A nanobody against a Streptomyces XRE family regulator

A leucine on one of the target's helices lies at the centre of this site, with an arginine one turn away and a histidine and an aspartate nearby. The target is an XRE family transcriptional regulator of biofilm formation from Streptomyces, possibly just one domain, and the binder is a 118-residue nanobody. All structures and binding effects here come from a computer model and its assessment of the interface, with nothing measured.

Target: MKTNGLLIRRKRVELGHGVNRFAALAGISGPALSRIETGKRQPRPETLKKITDALGCQIADVMPEEAA

Starting nanobody: QVQLVESGGGLVQAGGSLRLSCAASGSTSRIAIMGWYRQAPGKERELVAAIAVRSGNTYYADSVKGRFTISRDNAKNTVYLQMNSLKPEDTAVYYCAATTVSRKGPYWGQGTQVTVSS

Folding the sequences together gives this model.
Amino acid sequence: MKTNGLLIRRKRVELGHGVNRFAALAGISGPALSRIETGKRQPRPETLKKITDALGCQIADVMPEEAA
Amino acid sequence: QVQLVESGGGLVQAGGSLRLSCAASGSTSRIAIMGWYRQAPGKERELVAAIAVRSGNTYYADSVKGRFTISRDNAKNTVYLQMNSLKPEDTAVYYCAATTVSRKGPYWGQGTQVTVSS
């Protein structure tokens, strides 16, 4: 199961923050966030928590549902 | 329902310091990011500094890096903006803002005037 980078981007844009500003607030690099949002990198669990804490959402909100 | 109350603005000479405070009340557990914006006459409101509530990570506009420090008192849901080495171009109304998971935000304070004379 993989994070949905486009959902992360959508939520970040909804908050009104650019990539570099949001990455700083999440505690990760701008390049790392960009690669995660475009699907070129899967975040480790620690990185994903940093992103969702800064978004103010739950990890489930940026994961595809595991449909039966 | 978040209420934000700013304080600490005023008149100061260039090179001086001020500390702004923003007390948050209401449904504060949902706040993800708090920050300070400013708006000078004839200009758009711009972000000055922000802090992620859960982690304490910060962001600063290039124009204030090294001079301004945002901090948070975890126990009181209060953020501060310590403004050092103030310049006349820092003159603006400073607004506290809080971003929540709610689609209703962000929430804004009333604004506090900071005037820096040369």
């Amino acid at each position: 199961m993989k994070t949905n980078g486009l959902l992360i981007r959508r939520k970040r844009v909804e908050l009104g923050h650019g990539v570099n500003r949001f990455a700083a607030l999440a505690g990760i690099s701008g390049p790392a966030l960009s690669r995660i949002e475009t699907g070129k990198r899967q975040p480790r669990p620690e990185t994903l928590k940093k992103i969702t804490d800064a978004l103010g959402c739950q990890i489930a909100d940026v994961m595809p549902e595991e449909a039966a | 329902q978040v209420q934000l109350v700013e304080s600490g603005g005023g008149l100061v000479q260039a090179g001086g310091s001020l500390r702004l405070s923003c007390a948050a009340s209401g449904s504060t557990s949902r706040i993800a990011i708090m920050g300070w914006y400013r708006q000078a006459p004839g200009k758009e409101r711009e972000l000055v500094a922000a802090i992620a509530v859960r982690s304490g990570n910060t962001y600063y506009a290039d124009s204030v890096k090294g001079r301004f420090t945002i901090s948070r008192d975890n126990a009181k849901n209060t953020v501060y903006l310590q403004m050092n080495s103030l310049k006349p171009e820092d003159t603006a109304v400073y607004y506290c803002a809080a971003t929540t998971v709610s689609r209703k935000g962000p929430y804004w304070g009333q604004g506090t005037q900071v005037t820096v004379s040369s």

Numbering runs sequentially along each chain, with no antibody scheme. At the start, the nanobody's I33 (CDR1) and A50, A52, N57 and Y59 (CDR2) surround that leucine, target L25. Its framework L47 and Y59 rest on target R21, R54 forms a salt bridge with target D53, and V101 (CDR3) meets target G56. Each round makes swaps in the template, the best nanobody so far. Below, target residues are labelled as such, and all others are the nanobody's.

Round 1 combines A52T and G56S in CDR2 with K104S in CDR3, and the modelled interaction gets weaker. Only A52 had a steady contact, with target L25. The variant has no reliable pose, leaving the cause open, and the template stays.

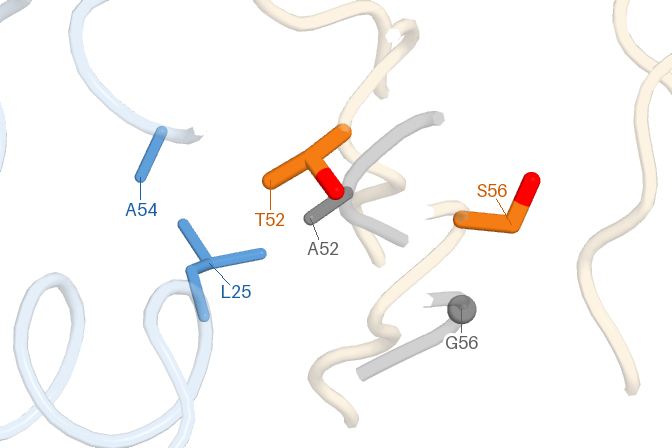
A52T and G56S near target L25 and A54, with old side chains gray, new ones orange and target residues blue. These views use one predicted model apiece and draw its polar contacts as dashes; the text follows the consensus of the predictions, so the two can differ.

Round 2 tries T99E in CDR3, and predicted affinity is higher. The threonine only grazed target L15, whereas the glutamate packs against target H17 and hydrogen-bonds to it. The longer side chain apparently brings an acceptor within reach of the imidazole. E99 joins the template.

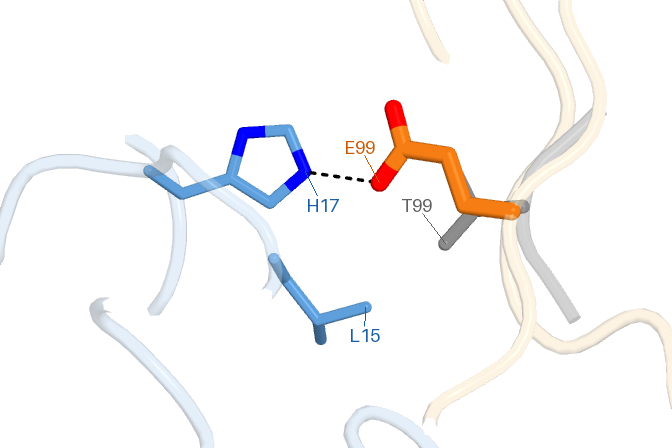
T99E with target L15 and H17.

With A50Y, R54K and Y59E in round 3, the design is far inferior by the score and is dropped. It cannot be placed confidently. Crowding at target L25, altered pairing with target D53 and loss of the ring over target R21 are all possible causes.

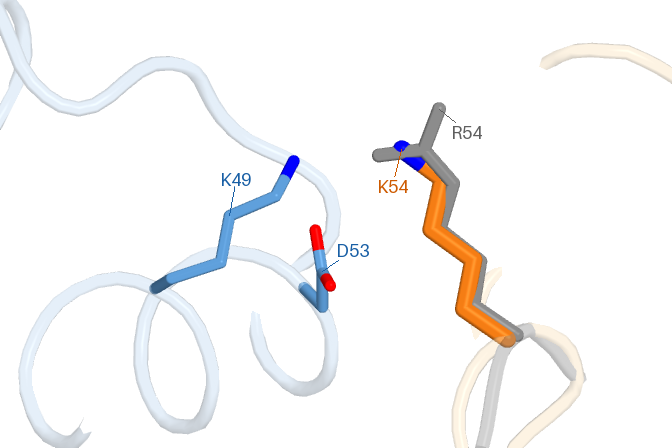
R54K near target K49 and D53, with the variant laid onto the earlier pose.

Round 4 makes A32Y in CDR1, and predicted affinity is much lower. The alanine brushed target residues 53 to 56; the tyrosine packs on target L15, A54, L55 and G56. Y59 gains target A24, but I33 loses target L25 and V101 loses target L55. The ring seems to make room by displacing its neighbours, and A32 stays.

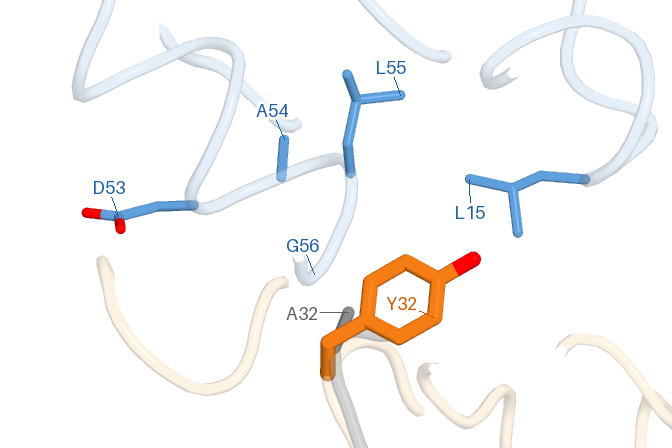
A32Y among target L15, D53, A54, L55 and G56.

A50K, in round 5, weakens the modelled interaction. The lysine keeps the alanine's contact with target L25 and, along with I33, reaches target H17. It also puts a positive charge near target R21, and that repulsion may outweigh the added packing. The template keeps A50.

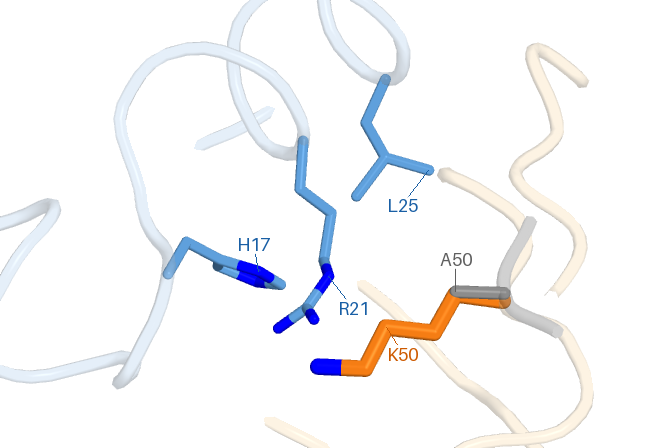
A50K beside target H17, R21 and L25.

Round 6 takes G56S alone, and predicted affinity is essentially unchanged. Neither residue holds a contact with the target, so this swap probably does not account for round 1. It is not kept.

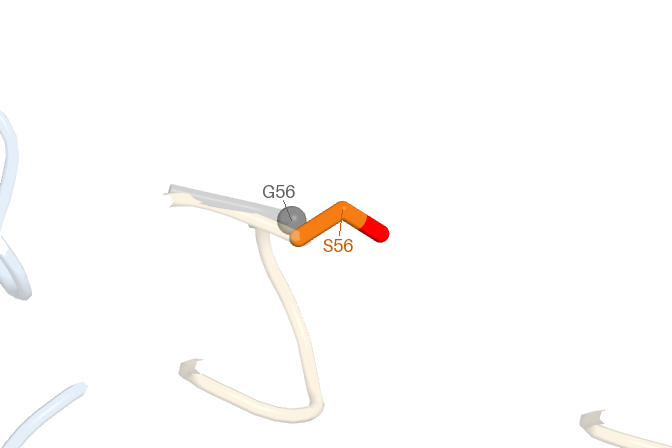
G56S, with no target residue close enough to draw.

In round 7, A32L, N57V and T58V make the modelled interaction much weaker and are discarded. No dependable pose emerges. Valine cannot replace the side-chain hydrogen bonding of N57, which bonded to the backbone of target L25, and leucine adds bulk at 32. Either could matter, as could the change at the peripheral T58.

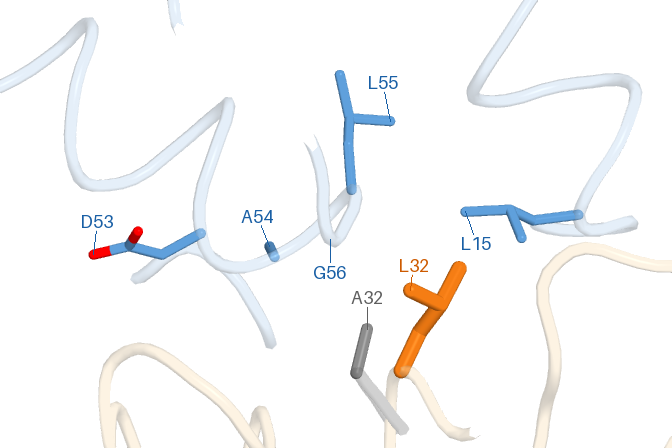
A32L near target L15, D53, A54, L55 and G56.

Round 8 brings I51F, S55T and T58E, all in CDR2, and the result is superior by the score. Positions 51 and 58 remain marginal to target L25. Where S55 only skimmed that residue, T55 hydrogen-bonds to its backbone and packs on target D53 and A54. R54 also gains packing on target G56 and a bond to the backbone of target C57. Threonine's extra methyl may help seat the loop, though it is not tested alone. All three swaps carry forward.

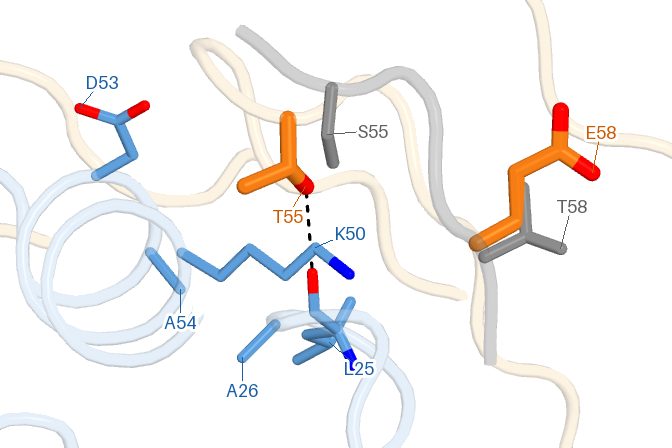
S55T and T58E with target L25, A26, K50, D53 and A54.

Round 9 reverses one of them with E58T, and the modelled interaction is about as strong as before. Both side chains sit at the fringe of target L25, which suggests that round 8 owed its gain to position 51, 55 or both. E58 remains.

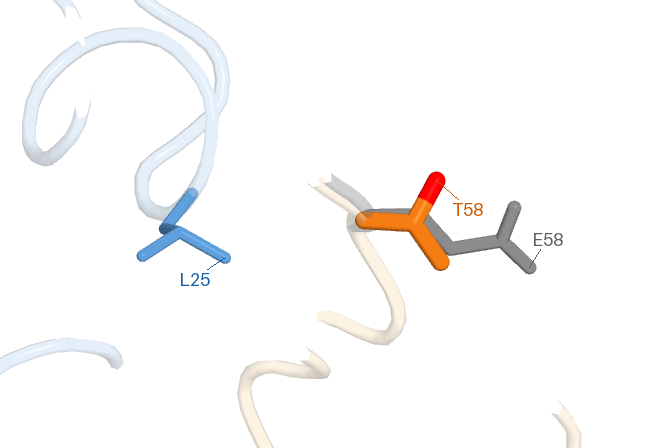
E58T beside target L25.

For A32M, N57I and Y59W in round 10, predicted affinity is far lower, and the template stands. The pose is uncertain. Again position 32 grows and the N57 amide disappears, while a larger ring must fit where Y59 lay on target R21 and L25.

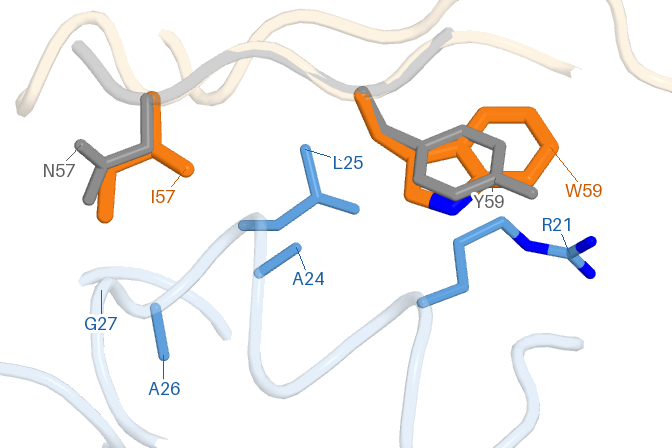
N57I and Y59W near target R21, A24, L25, A26 and G27, with the variant laid onto the earlier pose.

Round 11 tries R54N, N57Y and E99M, which prove far inferior by the score and are not kept. The model finds no convincing placement. These swaps replace three side chains that hydrogen-bonded to target C57, L25 and H17 respectively, so the loss may be cumulative.

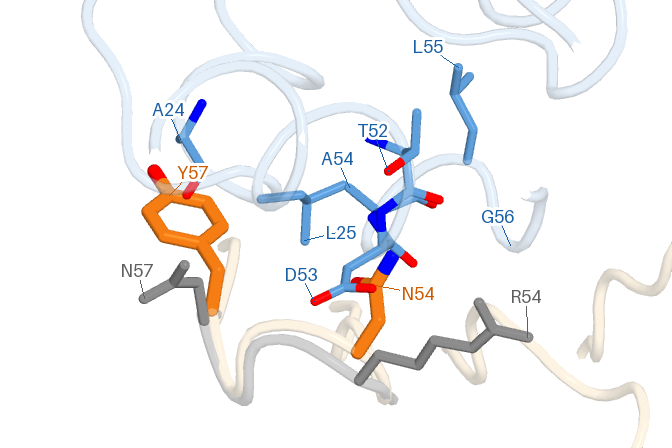
R54N and N57Y near target A24, L25 and residues 52 to 56, with the variant laid onto the earlier pose.

Round 12 combines I33W, A52Y and R54N, and the modelled interaction gets much weaker. With no trustworthy pose, we can only suspect that two large rings crowd target L25, or that asparagine lacks arginine's reach to target D53 and C57. The template is unchanged.

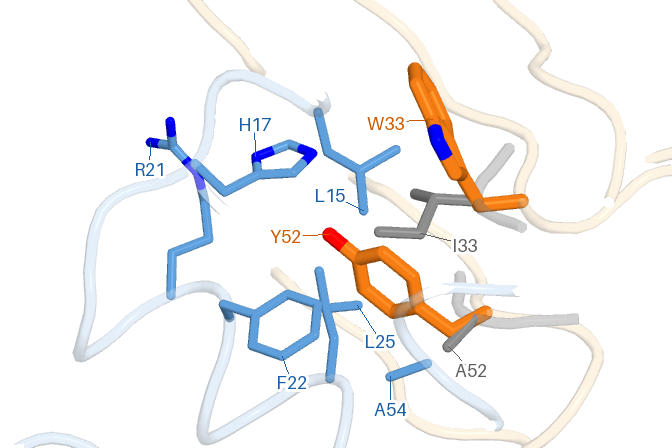
A52Y and I33W near target L15, H17, R21, F22, L25 and A54, with the variant laid onto the earlier pose.

A52H, N57D and E58Y follow in round 13, with much lower predicted affinity, and are set aside. Here too the placement is unresolved. Histidine adds bulk against target L25, and aspartate, though shaped like asparagine, has no side-chain donor for a backbone carbonyl.

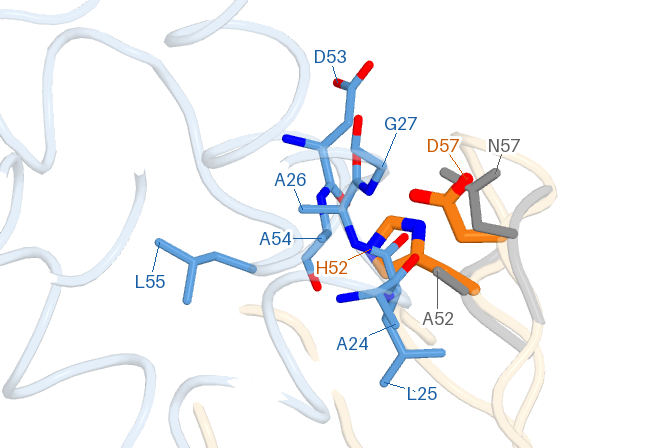
N57D and A52H near target A24, L25, A26, G27, D53, A54 and L55, with the variant laid onto the earlier pose.

Round 14 makes F51I, A52T and T100I, and the modelled interaction gets stronger. T52 keeps alanine's contact with target L25 and adds target A54, while I51 and I100 touch the target only lightly. R54 gains a bond to the backbone of target G56 and V101 packs on target E14, although T55 loses its backbone bond. Since A52T also appeared in the weaker design of round 1, its effect may depend on its companions. All three enter the template.

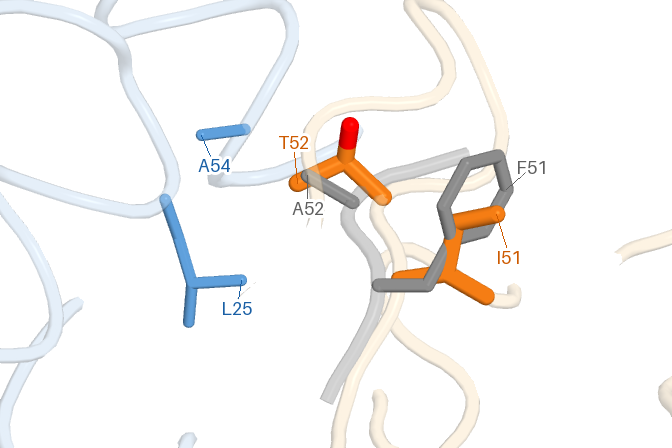
A52T and F51I with target L25 and A54.

Round 15, with E58M, I100N and S102W, is inferior by the score and is dropped. S102 merely grazed target E14, whereas the tryptophan packs on target C57 and D61. I33 and V101 gain packing too, and T52 trades its packing on target L25 for a backbone bond. However, A32 leaves target L55 and R54 loses its bond to target G56, so the new contacts seem to come at the expense of the existing fit.

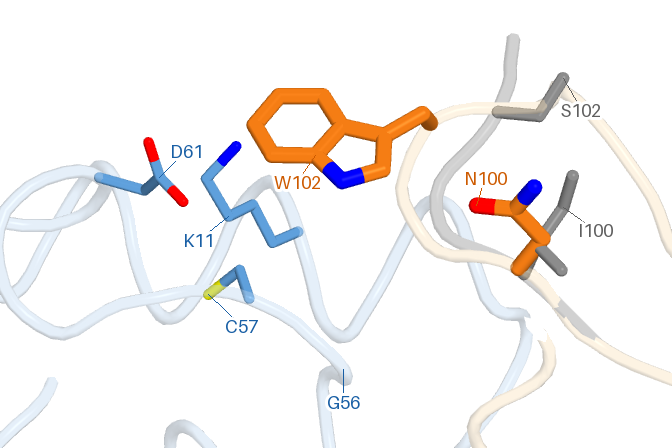
S102W and I100N near target K11, G56, C57 and D61, with the old binder laid onto the new pose.

In round 16, R54Y, V101H and S102Y give far lower predicted affinity, so the template holds. There is no credible pose to inspect. Tyrosine cannot reproduce the R54 salt bridge with target D53, and histidine may fit poorly where V101 nestled against target K11, E14 and L15.

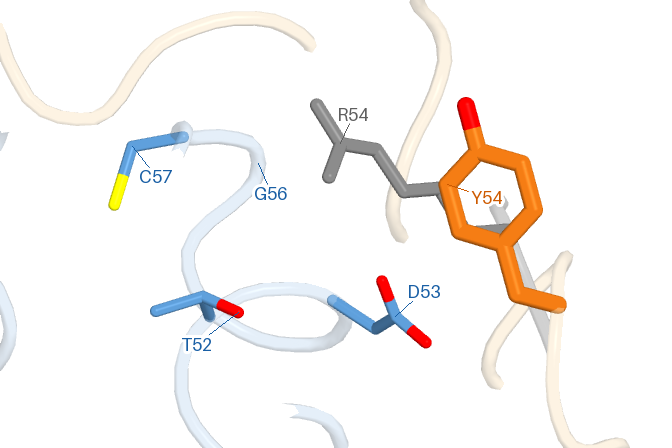
R54Y near target T52, D53, G56 and C57.

Round 17 tries I51T, E58G and I100G, and the modelled interaction is much weaker. All three positions contact the target only lightly before and after, so direct contacts explain little. Yet A32, T52 and R54 suffer the same losses as in round 15, which also replaced E58 and I100. Perhaps I100 supports the shape of CDR3, or the glycines loosen the loops. The swaps are rejected.

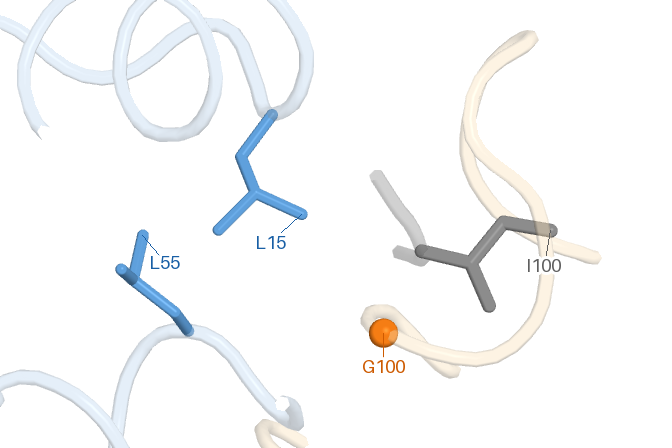
I100G near target L15 and L55.

The best design is the round 14 template, carrying A52T, S55T, T58E, T99E and T100I. Its predicted affinity is far higher than at the start, and its interface is confidently modelled.

Final nanobody: QVQLVESGGGLVQAGGSLRLSCAASGSTSRIAIMGWYRQAPGKERELVAAITVRTGNEYYADSVKGRFTISRDNAKNTVYLQMNSLKPEDTAVYYCAAEIVSRKGPYWGQGTQVTVSS

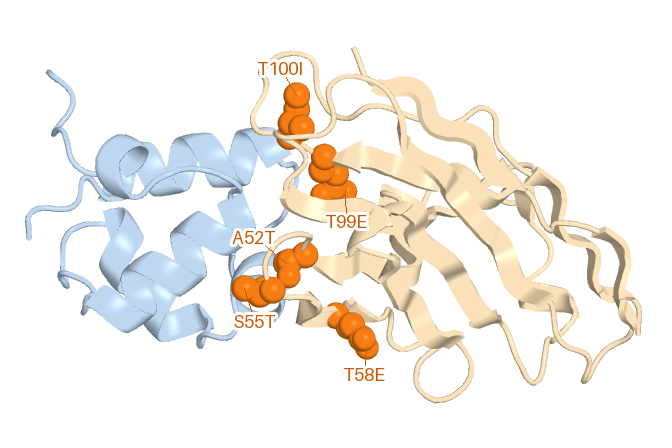
The final complex, target pale blue and nanobody pale orange, with side chains that differ from the start as orange spheres.

The predictions favor a close fit around target L25, with small side chains at 50 and 52, asparagine at 57 to bond to its backbone, and tyrosine at 59 spanning it and target R21 alongside L47. They favor arginine at 54 for target D53 and the backbone of target G56 and C57, with threonine beside it at 55. In CDR3, glutamate at 99 suits target H17, the only gain isolated by a single swap, and a compact valine at 101 fits against target K11, E14 and L15. Positions 56 and 58 tolerate the modest changes tested alone.

The predictions argue against bulk at 32 and positive charge at 50, near target R21. Rings at 52, glycines at 58 and 100, and replacing R54 or N57 also look unfavorable, though these were tried only in combination. Extra contacts appear to help only when the existing fit survives them.